Biochemist: The target is a DUF2795 domain-containing protein from Pseudonocardia sp.: MDQLTHVLAGMPYPAAFWQVIAWADYNGVDSQLREIMRKLPAKTYLSLRDVAVSLERCQLPPNSGNGSAGRPPRPA

The starting design is an 86-residue minibinder: SAEDEARAAAMSLEELEREVRRLLRRLERARPRTPRNKENAREYRTETRKLLATVDTMSPETARQQLSFIYLPVTKTLRDVEAANA

Where is the site?

Structural biologist: It spans the target's helical residues Trp18, Gln19, Ala22, Trp23, Asp25, Tyr26, Ser31, Arg34 and Arg38, and loop residues Met11 to Pro14, Val29 and Asp30. The starting binder has no reliable placement. All structures and binding changes here are computed, not measured.

Biochemist: What does P73R do, in the binder's fourth helix?

Structural biologist: It is predicted to be harmful. Arginine suits a helix better than proline does, but neither version docks convincingly, so contacts cannot explain the drop.

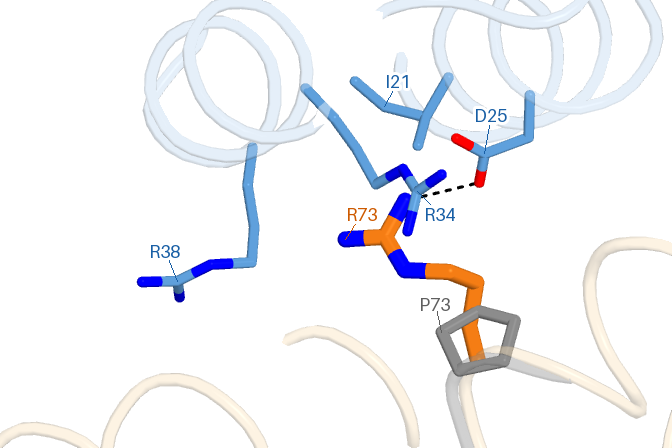
P73R near the target's Ile21, Asp25, Arg34 and Arg38, with the old binder overlaid on the new pose, the old side chain gray, the new one orange and target residues blue. Here and below, any dashes link polar atoms that lie close in one sampled model; the text goes by what most predictions agree on, which may be fewer bonds.

Biochemist: And Q65I, in the same helix?

Structural biologist: That swap is predicted to be neutral. A polar amide becomes a branched hydrocarbon, and the binder's position stays uncertain.

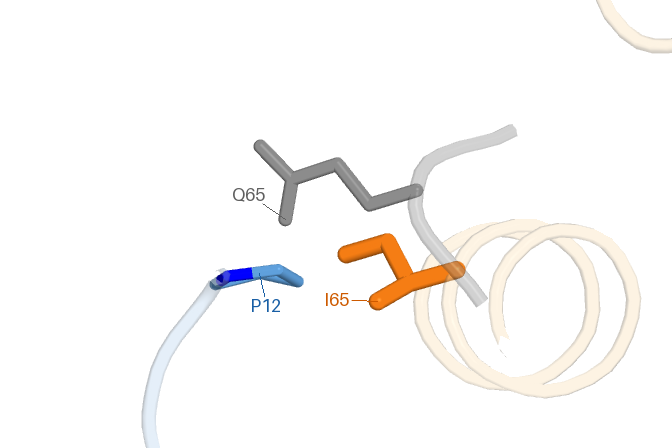
Q65I beside the target's Pro12.

Biochemist: What about E43R, in the third helix, with Q66I in the fourth?

Structural biologist: The mutant scores below the start. It reverses a charge and removes an amide, but with no trustworthy pose I cannot blame either swap.

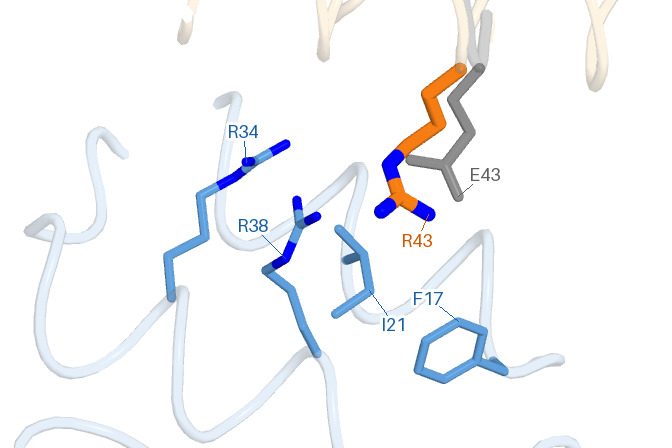
E43R near the target's Phe17, Ile21, Arg34 and Arg38, with the old binder overlaid on the new pose.

Biochemist: And Q66I alone?

Structural biologist: It is also predicted to be deleterious, again without a settled pose. The preceding loss therefore need not come from E43R. We keep the starting design.

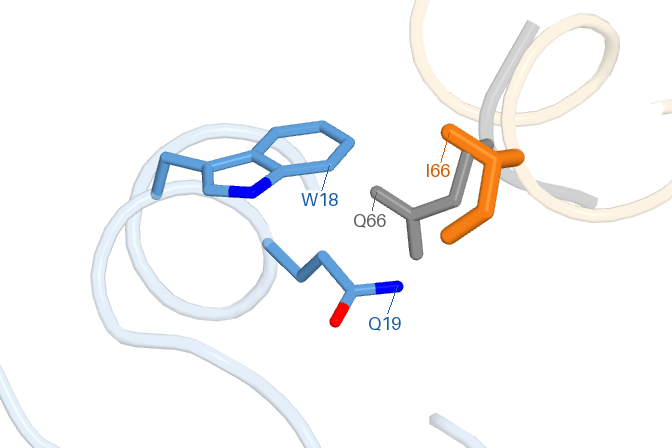
Q66I near the target's Trp18 and Gln19, with the old binder overlaid on the new pose.

Biochemist: How do K38I and E47Q fare, both in the third helix?

Structural biologist: Together they are predicted to be helpful, and this mutant becomes the current lead. A defined pose appears, with the binder's Gln47 lying against the target's Trp18 and hydrogen-bonding to it. An uncharged amide may suit that ring better than glutamate. Ile38 makes no lasting contact with the target, though neither swap is isolated, so the credit stays shared.

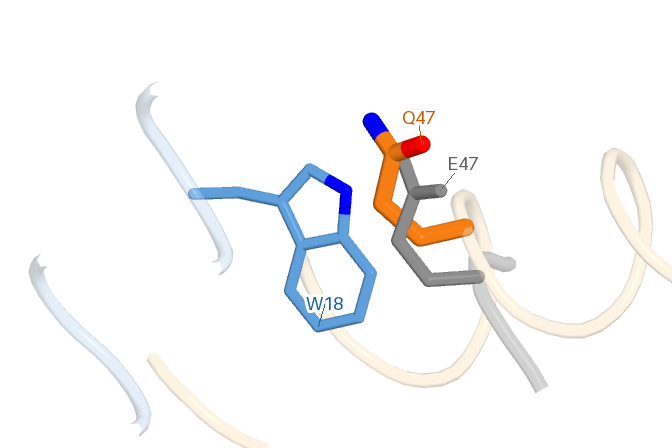
E47Q beside the target's Trp18.

Biochemist: What about Y44W, also in that helix?

Structural biologist: It scores far below the current lead. The binder's Tyr44 rests against the target's Trp18 and Ala22, and with tryptophan the pose becomes unreliable. The larger ring probably does not fit.

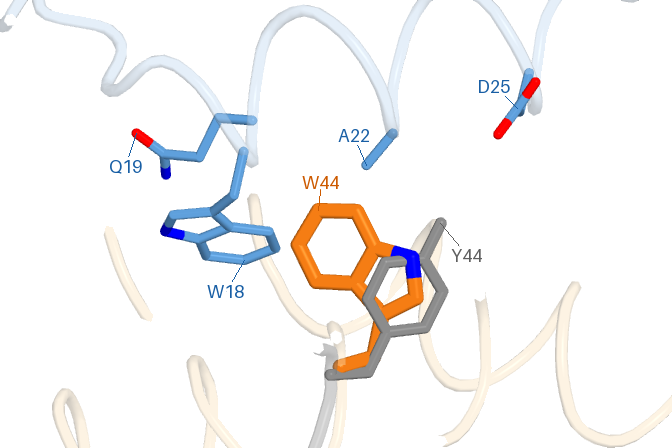
Y44W overlaid on the earlier pose, near the target's Trp18, Gln19, Ala22 and Asp25.

Biochemist: And E82A, near the end of the fourth helix?

Structural biologist: This one is predicted to be beneficial and joins the current lead. Neither side chain steadily touches the target, and the binder's Glu5 even loses a hydrogen bond to the target's Tyr26. Alanine favors helices, but the contacts do not explain the gain.

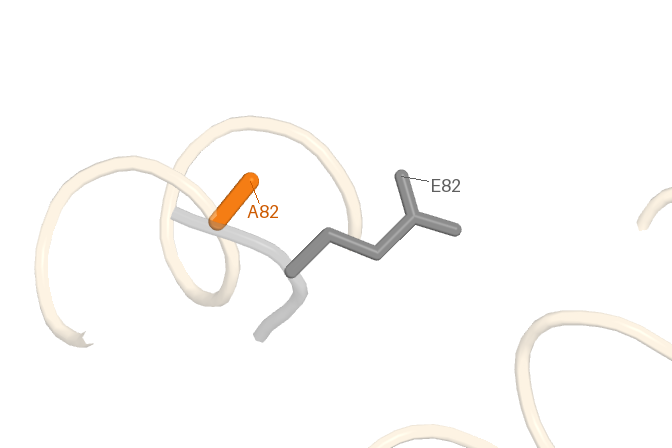
E82A, with no target residue close enough to draw.

Biochemist: What happens with P73V?

Structural biologist: It scores far above the current lead and is carried forward. Both proline and valine sit against the target's Ala22. Elsewhere, the binder's Glu5 regains its bond to Tyr26, Gln65 meets the target's Pro12, and Gln66 hydrogen-bonds to the target's Gln19. Valine restores a backbone NH, which may let the helix seat better. Arginine does too, yet scores poorly in the starting background, so being compact and nonpolar probably also matters.

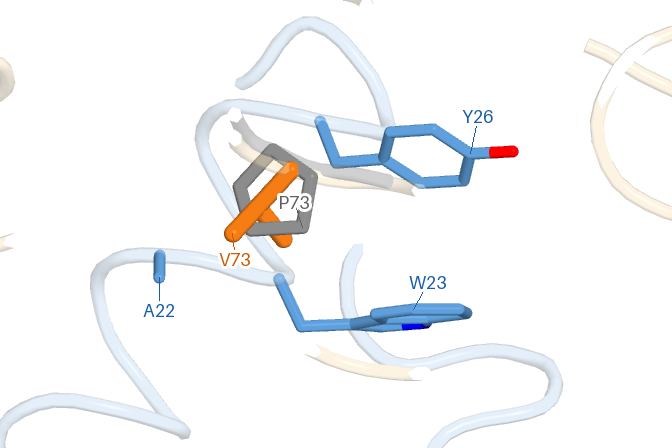
P73V near the target's Ala22, Trp23 and Tyr26.

Biochemist: How about Y44R with Q65L?

Structural biologist: The pair is predicted to be harmful. The binder's Arg44 keeps the Ala22 contact and forms a salt bridge with the target's Asp25, but leaves Trp18. Leu65 loses Pro12. The binder's Lys76 gains a hydrogen bond to Asp25's backbone, while Gln66 loses its bond to Gln19. The new polar contacts apparently cannot repay those losses.

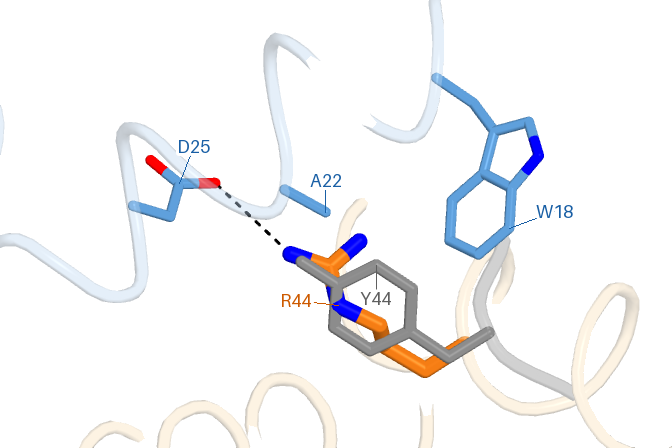
Y44R near the target's Trp18, Ala22 and Asp25.

Biochemist: And Q65A with F69R?

Structural biologist: That mutant falls far below the current lead. In the fourth helix, Phe69 nestles among the target's Pro12, Trp18, Gln19, Ala22 and Trp23. Arginine adds a hydrogen bond to Gln19 but gives up Trp18 and Ala22, and Ala65 no longer reaches Pro12. A charge in that largely nonpolar hollow is my suspect, though the swaps are not separated.

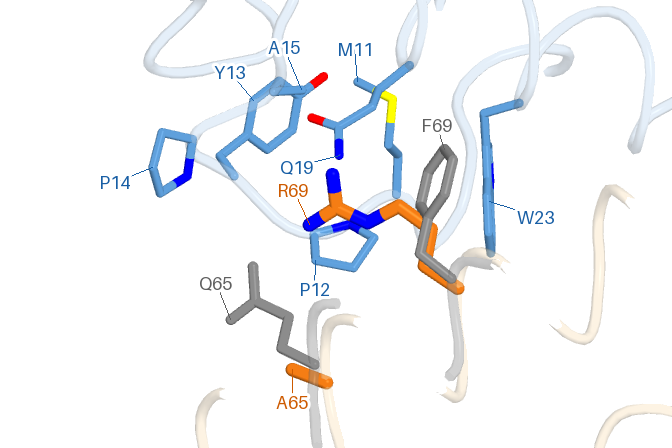
F69R and Q65A near the target's Pro12, Gln19 and Trp23.

Biochemist: What of S1Y, at the binder's N-terminus, with K76W in the fourth helix?

Structural biologist: They are predicted to be strongly deleterious. Ser1 hydrogen-bonds through its backbone to the target's Tyr26, and tyrosine trades that bond for simple contact. Trp76 leans on Tyr26 as lysine does. Two added rings may crowd it.

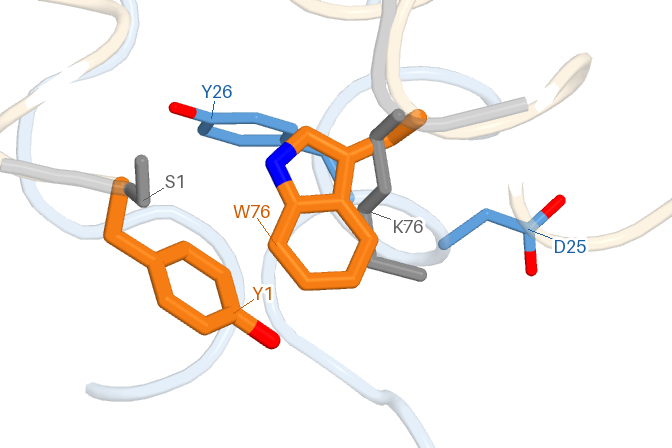
K76W and S1Y near the target's Asp25 and Tyr26.

Biochemist: And Q65R?

Structural biologist: It is predicted to be harmless, but offers no gain, so we keep glutamine. Both long side chains lie against the target's Pro12, suggesting that reach matters more here than charge.

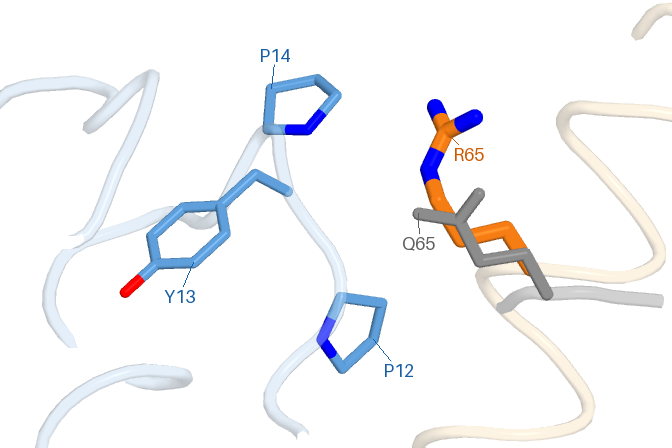
Q65R beside the target's Pro12, Tyr13 and Pro14.

Biochemist: What about Q47R with S68T?

Structural biologist: The mutant scores level with the current lead and is not retained. The binder's Arg47 still covers the target's Trp18, without the hydrogen bond, and position 68 stays out of steady contact. The binder's Gln66 also loses Gln19, and Ile70 loses Trp18, so these contacts seem dispensable in this mutant.

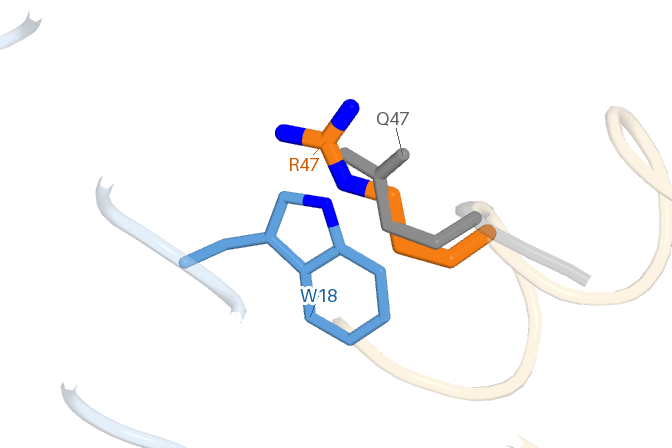
Q47R beside the target's Trp18.

Biochemist: And Y44R with F69V?

Structural biologist: That combination is predicted to be very harmful. The binder's Val69 keeps Trp18 and Trp23 but loses Pro12, Gln19 and Ala22. Arg44 abandons Trp18 and Ala22, pairing with Asp25 close to the target's like-charged Arg34. The binder's Glu43 leaves Trp18 for salt bridges with the target's Arg34 and Arg38, uncomfortably near Asp25. The binder's Arg36 stops resting on Arg34, and its Asn40 loses a hydrogen bond to Asp25. Again, salt bridges seem a poor substitute for aromatic packing.

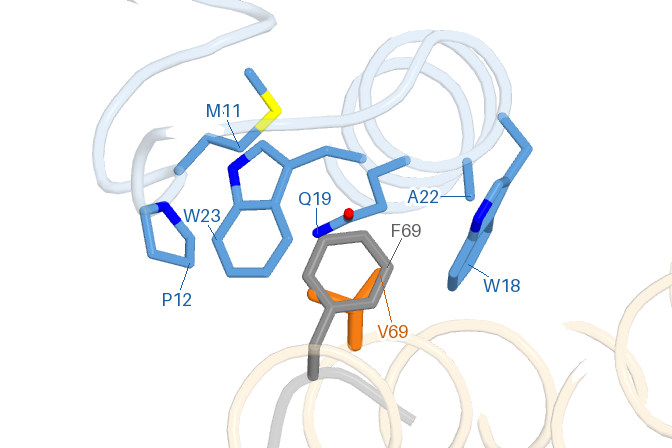
F69V among the target's Met11, Pro12, Trp18, Gln19, Ala22 and Trp23.

Biochemist: What does S1W do?

Structural biologist: It scores far below the current lead. Like tyrosine, tryptophan touches the target's Tyr26 but forfeits the backbone hydrogen bond. Bulk probably displaces the terminus, and here one swap suffices for a large loss.

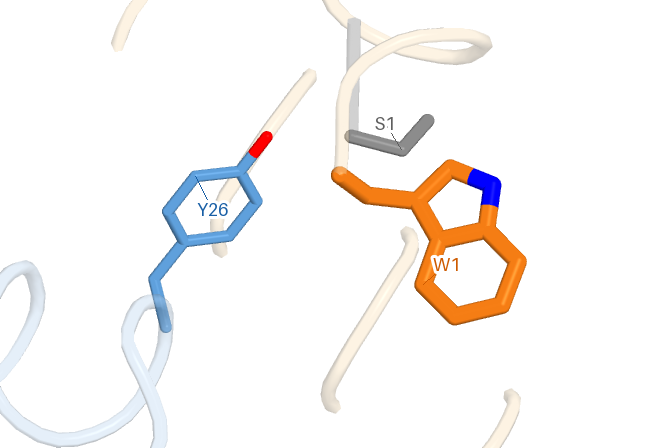
S1W beside the target's Tyr26.

Biochemist: And E43K with K76D?

Structural biologist: The prediction is severely deleterious, and the binder no longer docks reliably. In the current lead, Glu43 lies along the target's Trp18 and Lys76 along Tyr26. Lysine at 43 might repel the target's arginines, and aspartate at 76 its Asp25, but I cannot separate the two.

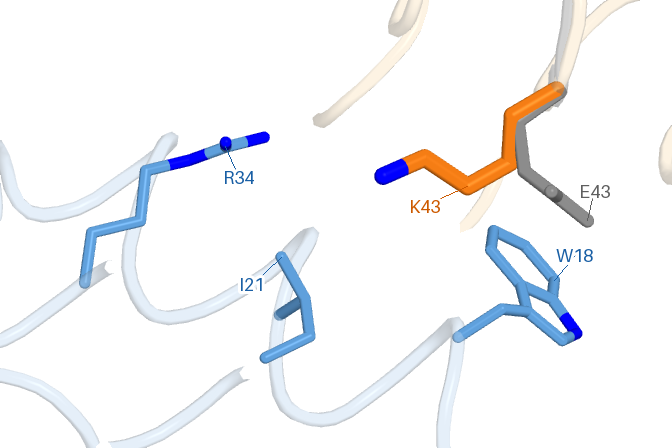
E43K overlaid on the earlier pose, near the target's Trp18, Ile21 and Arg34.

Biochemist: Which design comes out best overall?

Structural biologist: The one carrying K38I, E47Q, P73V and E82A, which scores far above the start and has a confidently predicted interface: SAEDEARAAAMSLEELEREVRRLLRRLERARPRTPRNIENAREYRTQTRKLLATVDTMSPETARQQLSFIYLVVTKTLRDVAAANA

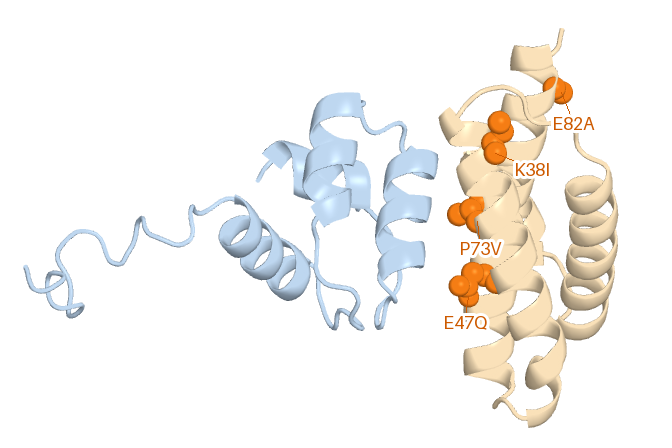
The whole final complex, with the target pale blue, the binder pale orange and side chains that differ from the start as orange spheres.

Biochemist: So what does this target want from a binder?

Structural biologist: The predictions favor a nonpolar center: the binder's Phe69 filling the hollow by the target's Trp18 and Trp23, Tyr44 against Trp18 and Ala22, and compact Val73 over Ala22, with Leu72 against Trp23 and Tyr26. Long side chains suit binder positions 47 and 65, where glutamine or arginine can cover Trp18 and Pro12, respectively.

Around the target's Tyr26, they favor small Ser1, hydrogen-bonding Glu5 and slender Lys76. At the charged edge, the binder's Arg36 pairs with the target's Asp25, Glu39 with its Arg34 and Arg38, and Asn40 bonds to Asp25 and Arg34, though those binder positions are never varied.

They disfavor proline or arginine at binder position 73, bulky rings at 1, tryptophan at 44, reversing the charges at 43 and 76 together, and trading the central aromatic contacts for polar ones.